Single substitutions in a nanobody directed at a bacterial ABC transporter ATP-binding protein

The site on this bacterial ABC transporter ATP-binding protein posed a problem of mixed chemistry. Its largely helical surface interleaved acidic, basic and hydrophobic side chains, so a binder had to cover nonpolar patches without stranding the charges beside them. All structures and outcomes described here came from a prediction model, and none was tested experimentally.

Target sequence: MKLVVNNIIKIYKGRKVVKGVSLEVNQGEIVGLLGPNGAGKTTSFYMIVGLIKPNGGTIFLDNTDITNYPMYKRAQSGIGYLAQEASVFRKLSIEDNIKSVLQLTKLSKAEQQRKTDELIDEFSLGHIRKNRGDLLSGGERRRTEIARALATSPKFILLDEPFAGVDPIAVEDIQRIVAQLKNKNIGILITDHNVQETLAITDRTYLMFEGGILKSGVPEDLAADEMVRKVYLGRNFELRRKKILEDDDRNMNQELENNNP

Starting nanobody sequence: QVQLVESGGGLVQAGASLRLSCAASGSISRFIIDGIGWYRQAPGKQRELVAAILPFFSTTNYADSVKGRFTISRDRAKNMVYLQMNSLKPEDTAVYYCNFKLYRDGKDYDSWGQGTQVTVSS

This is the structural model for those sequences.
């Protein structure tokens, strides 16, 4: 399944803030949307989410035009959204934050409990599963919010600044968990101001500049591009780490595929 | 820290079934789990991965040599990992090891059990 954005445009008070943006996200792919302040990154992201109506262009989920779908109808179509602002239910435990979403599904109580336990395990929340939302660190809160977004089994997730408000030591934990979502065949569109941290987990990235797409490609190509370095990254930018989860010693799926000639 | 203890091995005839168990104890919930696997090592051979649970839900994968015969599963409430081995063949004879690939605070950890012997006679 594919999320396809074709030449979306946004005009505020006679000014084109987004001047025709095209991008696509496949299921099982992590795609970044980056750019300097004022490039139209947030506005483009919100048009894809369904919070802002485009003045032109289209948004498709496979063969379905969702351009004019409100946010709840995009959610019903399998598109999850994680807002930048903290959304964890402050007086509920981590476990109950997740269960509150699962209670709205068709799953039996036993299946809801099983899925809650799986999400807690996958997001490394087990040691704090009884802690209230208001007691969580930024990283723990963000992991809980991502786990809760997964409870409805979305096909795509749109992540709005998932590293914002997260202690630097916890950022890698979140990066690793988000990167592992590829094992669920979930398509991810991520925007964040943390360039290094985002590029470490994306398969492809679209760089915006002055309302349009300047360049797209794999992180290494963007980091090496002279125009991208000039207008966004800075001339001294070095991609600090290899992509997370490229350690073949630790990747059991890759190990099995290598052993299966 | 995480400790693993395998059990359920033994001597069986070709075509039989065995269920291996891996009891996990300690502070597993403090780690991101990168994978859970069963490895085996026959005499004179290198250790090989035969079945894995990938970090997200019931996603599993298998070596071609055991596909359709072996099933890996996990009981989170009991902290147990299982390998159901059906239609056993003499070439399945090996020491079987449970492994957790763990991660925390920028550091990788591998946890291994001591192994359990499976012997399949023809």

Residues were numbered sequentially along each chain, without an antibody numbering scheme. Each mutant carried one substitution in the nanobody and was compared with the reference, the best design up to that point.

Leu54 to Asn, in CDR2, was predicted to be strongly deleterious. The leucine had rested against target Asn253, whereas the mutant could not be placed on the target with confidence. A shorter, polar amide may have been a poor substitute for that nonpolar packing.

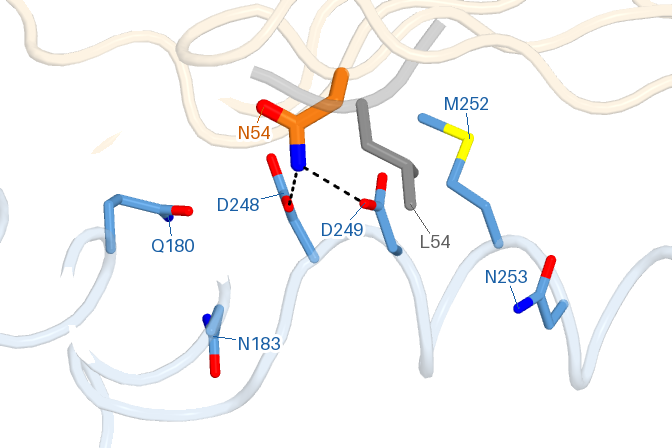
Leu54 to Asn near target Met252 and Asn253, with the old side chain in gray, the new one in orange and target residues in blue. Throughout, dashed lines are the polar contacts of just the one model drawn; some don't hold up in repeat predictions, and the text doesn't count them.

Tyr103 to Phe, in CDR3, was superior by the score and became the reference. Removing the hydroxyl cost a hydrogen bond to target Glu172, but the ring still lay against Glu172 and Arg176 and now also met Asp173. Nanobody Asp34 gained packing against Arg176 as well. The fit of the ring along this helix apparently mattered more than the hydrogen bond.

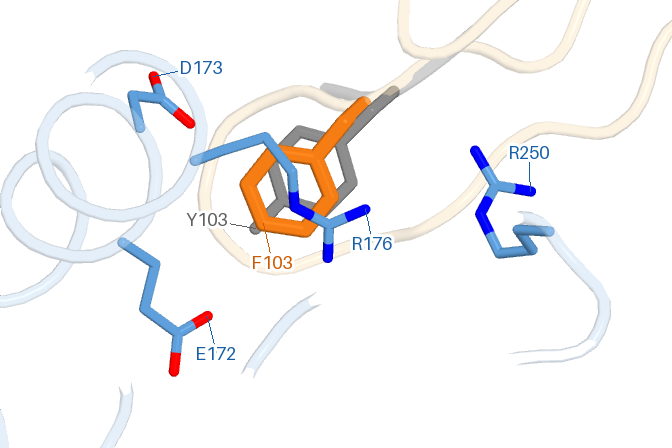
Tyr103 to Phe beside target Glu172, Asp173 and Arg176.

Phe56 to Ile, in CDR2, was predicted to impair binding. The ring had contacted target Glu122, Phe123, Gln180, Leu181 and Lys184. Isoleucine kept its packing with Phe123, Leu181 and Lys184 but lost that with the other two. New backbone hydrogen bonds to Glu122 and Lys184 seemingly could not compensate for poorer filling of this partly hydrophobic pocket.

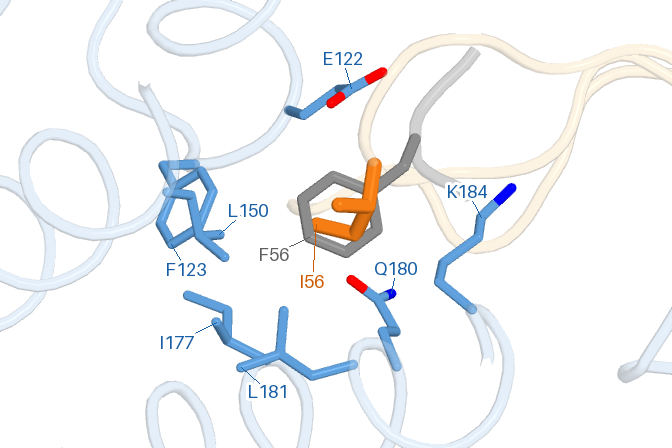
Phe56 to Ile among target Glu122, Phe123, Gln180, Leu181 and Lys184.

The substitution of Asp105 to Phe, in CDR3, was predicted to be neutral and was not retained. It removed a negative charge close to target Asp173 and extended packing from Ile169 to Ala170, preserving the backbone hydrogen bond to Asp173. Those apparent gains may have been offset by the loss of a backbone hydrogen bond from nanobody Ile33 to target Gln180.

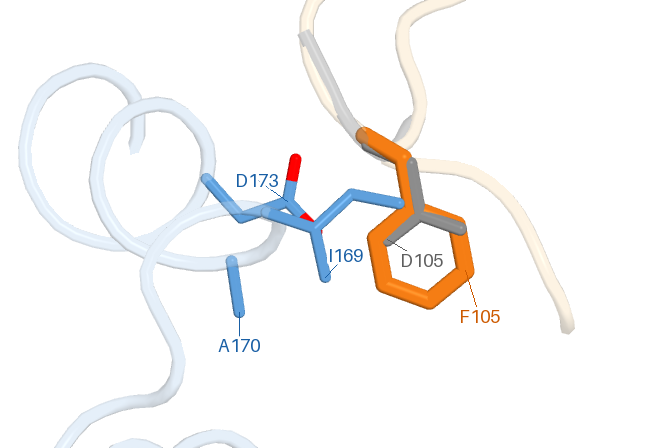
Asp105 to Phe beside target Ile169, Ala170 and Asp173.

Phe31 to Tyr, in CDR1, made no appreciable difference to the score. Both residues engaged the target only through a backbone hydrogen bond to Ser124, and the added hydroxyl found no partner there.

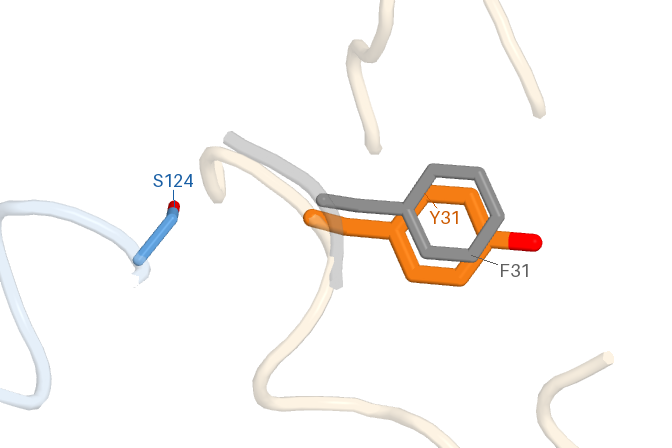
Phe31 to Tyr near target Ser124.

Leu102 to Gly, in CDR3, was predicted to improve binding and was carried forward alongside Phe103. Either residue bound target Arg250 through the backbone alone, but CDR1 rearranged. Nanobody Ser29 and Arg30 left target His127 and formed backbone hydrogen bonds to Ser124, while nanobody Ile32 traded its own bond to Ser124 for packing against Arg143. Removing the side chain may have given the loops room to settle differently.

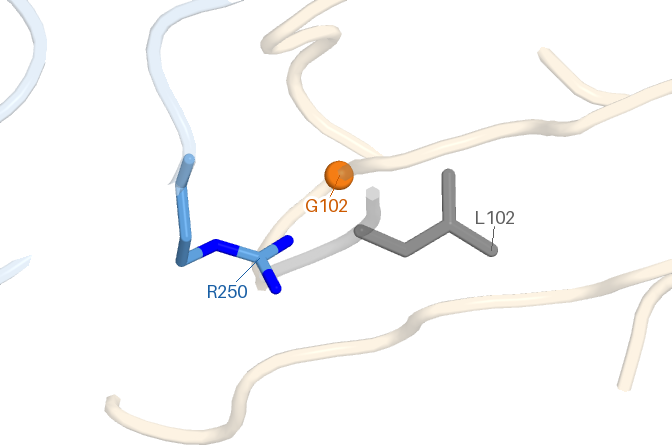
Leu102 to Gly near target Arg250.

The mutant with Gly102 to Ile was markedly inferior by the score. The backbone bond to target Arg250 survived, but CDR1 returned to the contacts it had made with leucine, including those to target His127. Two bulky residues had now given the same arrangement, which suggested that this position influenced the interface indirectly, through loop shape.

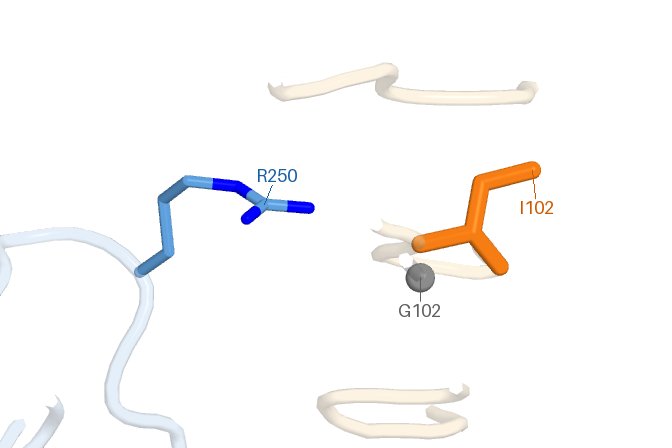
Gly102 to Ile near target Arg250.

Gly35 to Ile, in CDR1, was predicted to impair binding severely. The glycine had only grazed target Met252, and the model found no reliable binding mode for the mutant. There was perhaps no room for a branched side chain, although a disturbed loop conformation was also possible.

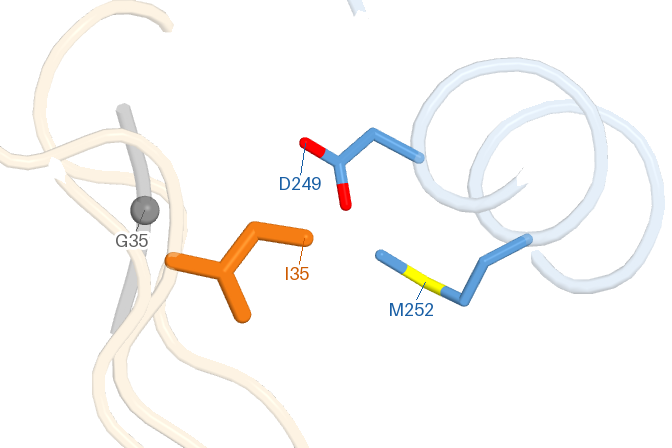
Gly35 to Ile near target Asp249 and Met252.

Ser58 to Glu, in CDR2, was predicted to be deleterious. Serine had formed hydrogen bonds with target Arg114 and Glu118. Glutamate kept only a backbone bond to Glu118 and brought its carboxylate close to that acidic side chain, so charge repulsion was a likely cause.

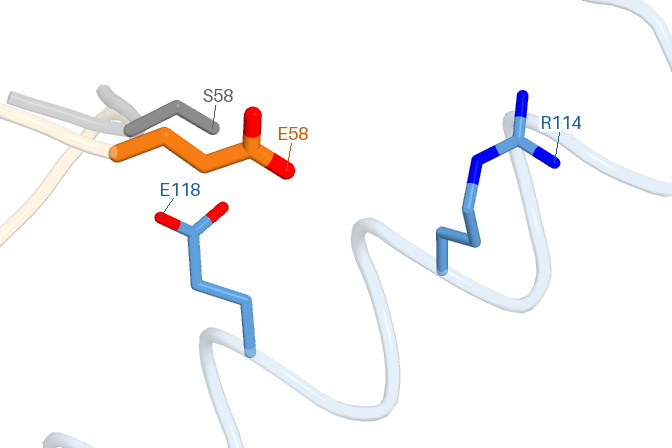
Ser58 to Glu beside target Arg114 and Glu118.

Asp108 to Thr, in CDR3, was predicted to be beneficial and joined Gly102 and Phe103 in the reference. Threonine kept the packing against target Arg250 but gave up salt bridges to Arg176 and Arg250. Nanobody Asp34 also lost its bridge to Arg176, and Phe31 its backbone bond to Ser124. Meanwhile, nanobody Phe103 reached target Ile177. Better seating of that ring may have outweighed the polar losses, though the contacts did not fully explain the result.

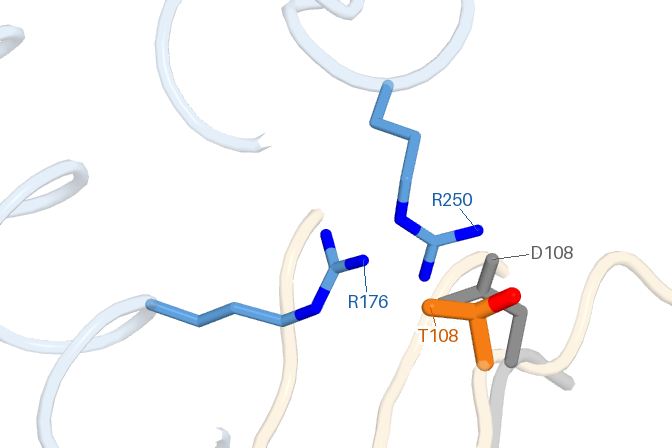
Asp108 to Thr beside target Arg176 and Arg250.

For Ser29 to Gly, in CDR1, the predicted effect was neutral, and serine was kept. Contact with target Asp121 disappeared while the backbone hydrogen bond to Ser124 remained, implying that the side chain contributed little.

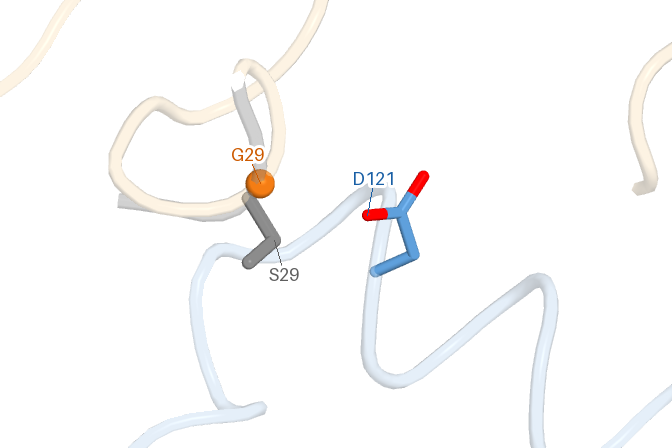
Ser29 to Gly near target Asp121.

Asp105 to Phe, now made in the reference containing Gly102 and Thr108, was inferior by the score. As before, the ring added contact with target Ala170 and removed the like-charge pairing with Asp173. This time, nanobody Arg104 exchanged a hydrogen bond to target Ser124 for a salt bridge to Asp173, and nanobody Gly106 lost its main-chain bond to Ile169. The cost of the ring thus seemed to depend on how the surrounding loop was seated.

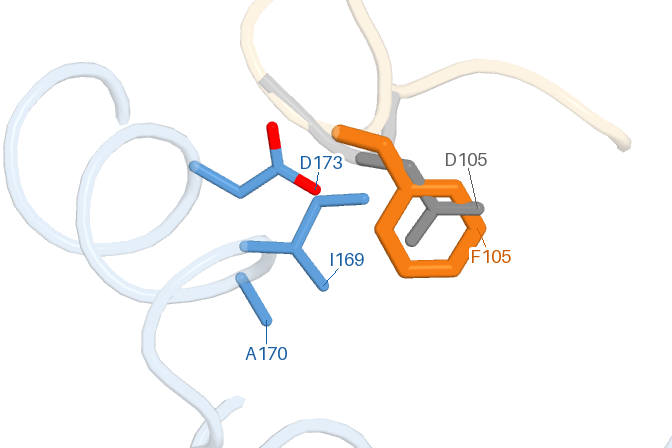
Asp105 to Phe beside target Ile169, Ala170 and Asp173.

Ser58 to Phe left the score essentially unchanged and was not adopted. In this reference, serine lay against target Glu118 and hydrogen bonded to Glu122 through both side chain and backbone. The ring sacrificed the side-chain bond but spread across Glu118, Asp121 and Glu122, while neighboring nanobody Phe57 lost contact with target Leu150. Gains and losses appeared to cancel.

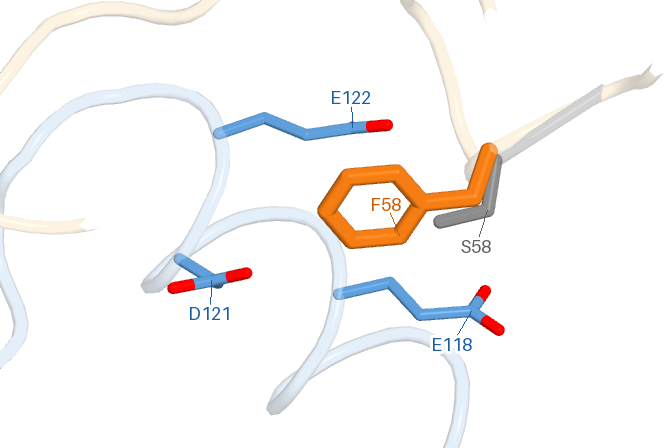
Ser58 to Phe beside target Glu118, Asp121 and Glu122.

With Leu54 to Tyr, a large impairment of binding was predicted. Leucine had by now fitted against both target Met252 and Asn253, but tyrosine yielded no confidently modelled complex. Taken with the asparagine mutant, this suggested a need for a medium-sized aliphatic side chain.

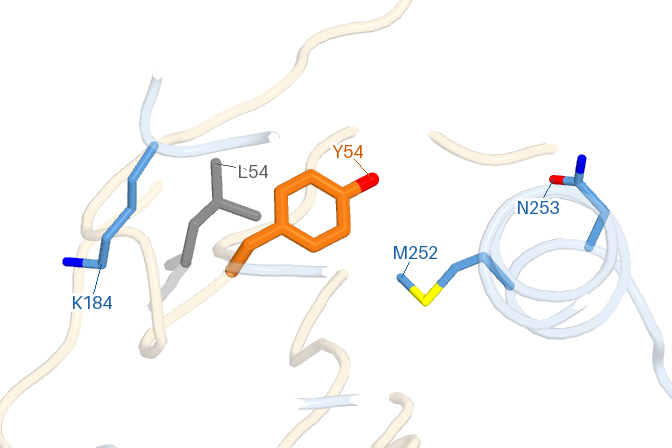
Leu54 to Tyr near target Lys184, Met252 and Asn253.

Phe103 to Leu was far inferior by the score. The ring had spanned target Asp173, Arg176, Ile177 and Gln180, whereas leucine reached only the first two. Nanobody Ile33 also lost its packing against target Asp121 and Glu122 and its main-chain bond to Glu122. Hydrophobicity alone was apparently insufficient without the reach of the flat ring.

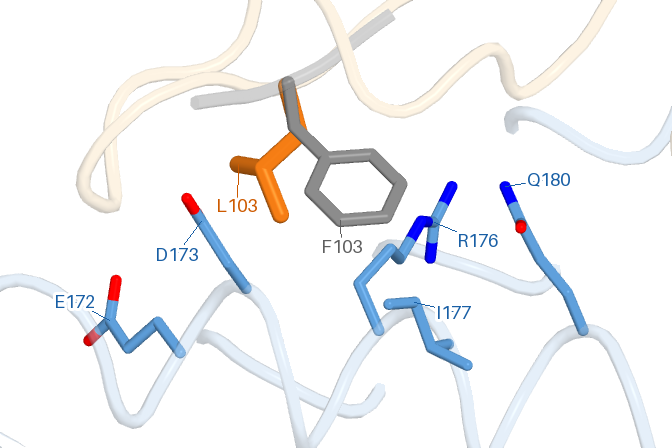
Phe103 to Leu beside target Asp173, Arg176, Ile177 and Gln180.

Phe103 to Tyr, which restored the starting residue, was predicted to be highly deleterious. The hydrogen bond to target Glu172 returned, but the ring lost Ile177 and Gln180. In CDR1, Ser29 and Arg30 lost their backbone bonds to target Ser124, and Ile32 left target Phe123. The hydroxyl probably held the ring toward Glu172, away from a more favorable seat.

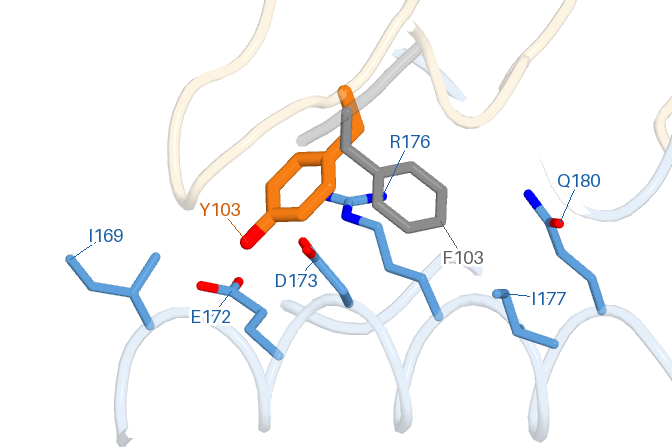
Phe103 to Tyr beside target Glu172, Asp173, Arg176, Ile177 and Gln180.

The best design overall combined Leu102 to Gly, Tyr103 to Phe and Asp108 to Thr, all in CDR3. It was far superior to the starting nanobody by the score, and its interface was predicted with confidence.

Final nanobody sequence: QVQLVESGGGLVQAGASLRLSCAASGSISRFIIDGIGWYRQAPGKQRELVAAILPFFSTTNYADSVKGRFTISRDRAKNMVYLQMNSLKPEDTAVYYCNFKGFRDGKTYDSWGQGTQVTVSS

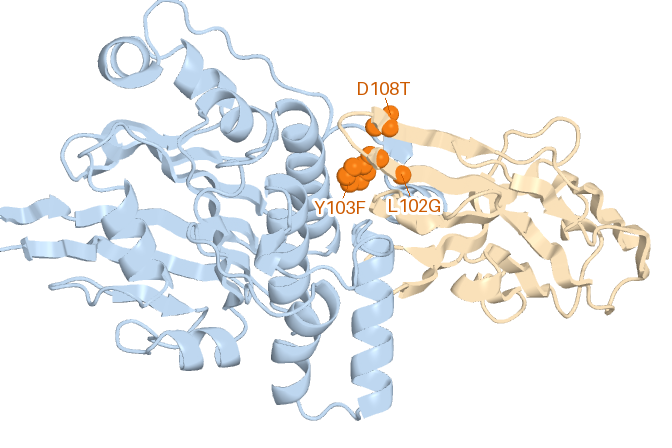
The final complex, with the target in pale blue, the nanobody in pale orange and side chains that differ from the start as orange spheres.

For this target, the predictions favored three well-fitted nonpolar side chains on the nanobody: Phe103 across target Asp173, Arg176, Ile177 and Gln180; Phe56 against target Phe123, Leu150, Leu181 and Lys184; and Leu54 against target Met252 and Asn253. They also favored glycine at nanobody positions 35 and 102, and threonine over aspartate at 108, beside target Arg250. Salt bridges from nanobody Asp34 to target Arg250, and from nanobody Arg74 and Arg76 to target Asp121, were present in both the starting and final models but were not probed by substitution. Nanobody positions 29 and 31 tolerated the changes tried, and 58 accepted a neutral ring.

The predictions disfavored tyrosine or leucine at 103, isoleucine at 56, asparagine or tyrosine at 54, bulk at 35 or 102, and a negative charge at 58 beside target Glu118. Phenylalanine at 105 was at best neutral. Overall, they rewarded well-seated nonpolar groups and room for the loops, even at the price of a hydrogen bond or salt bridge.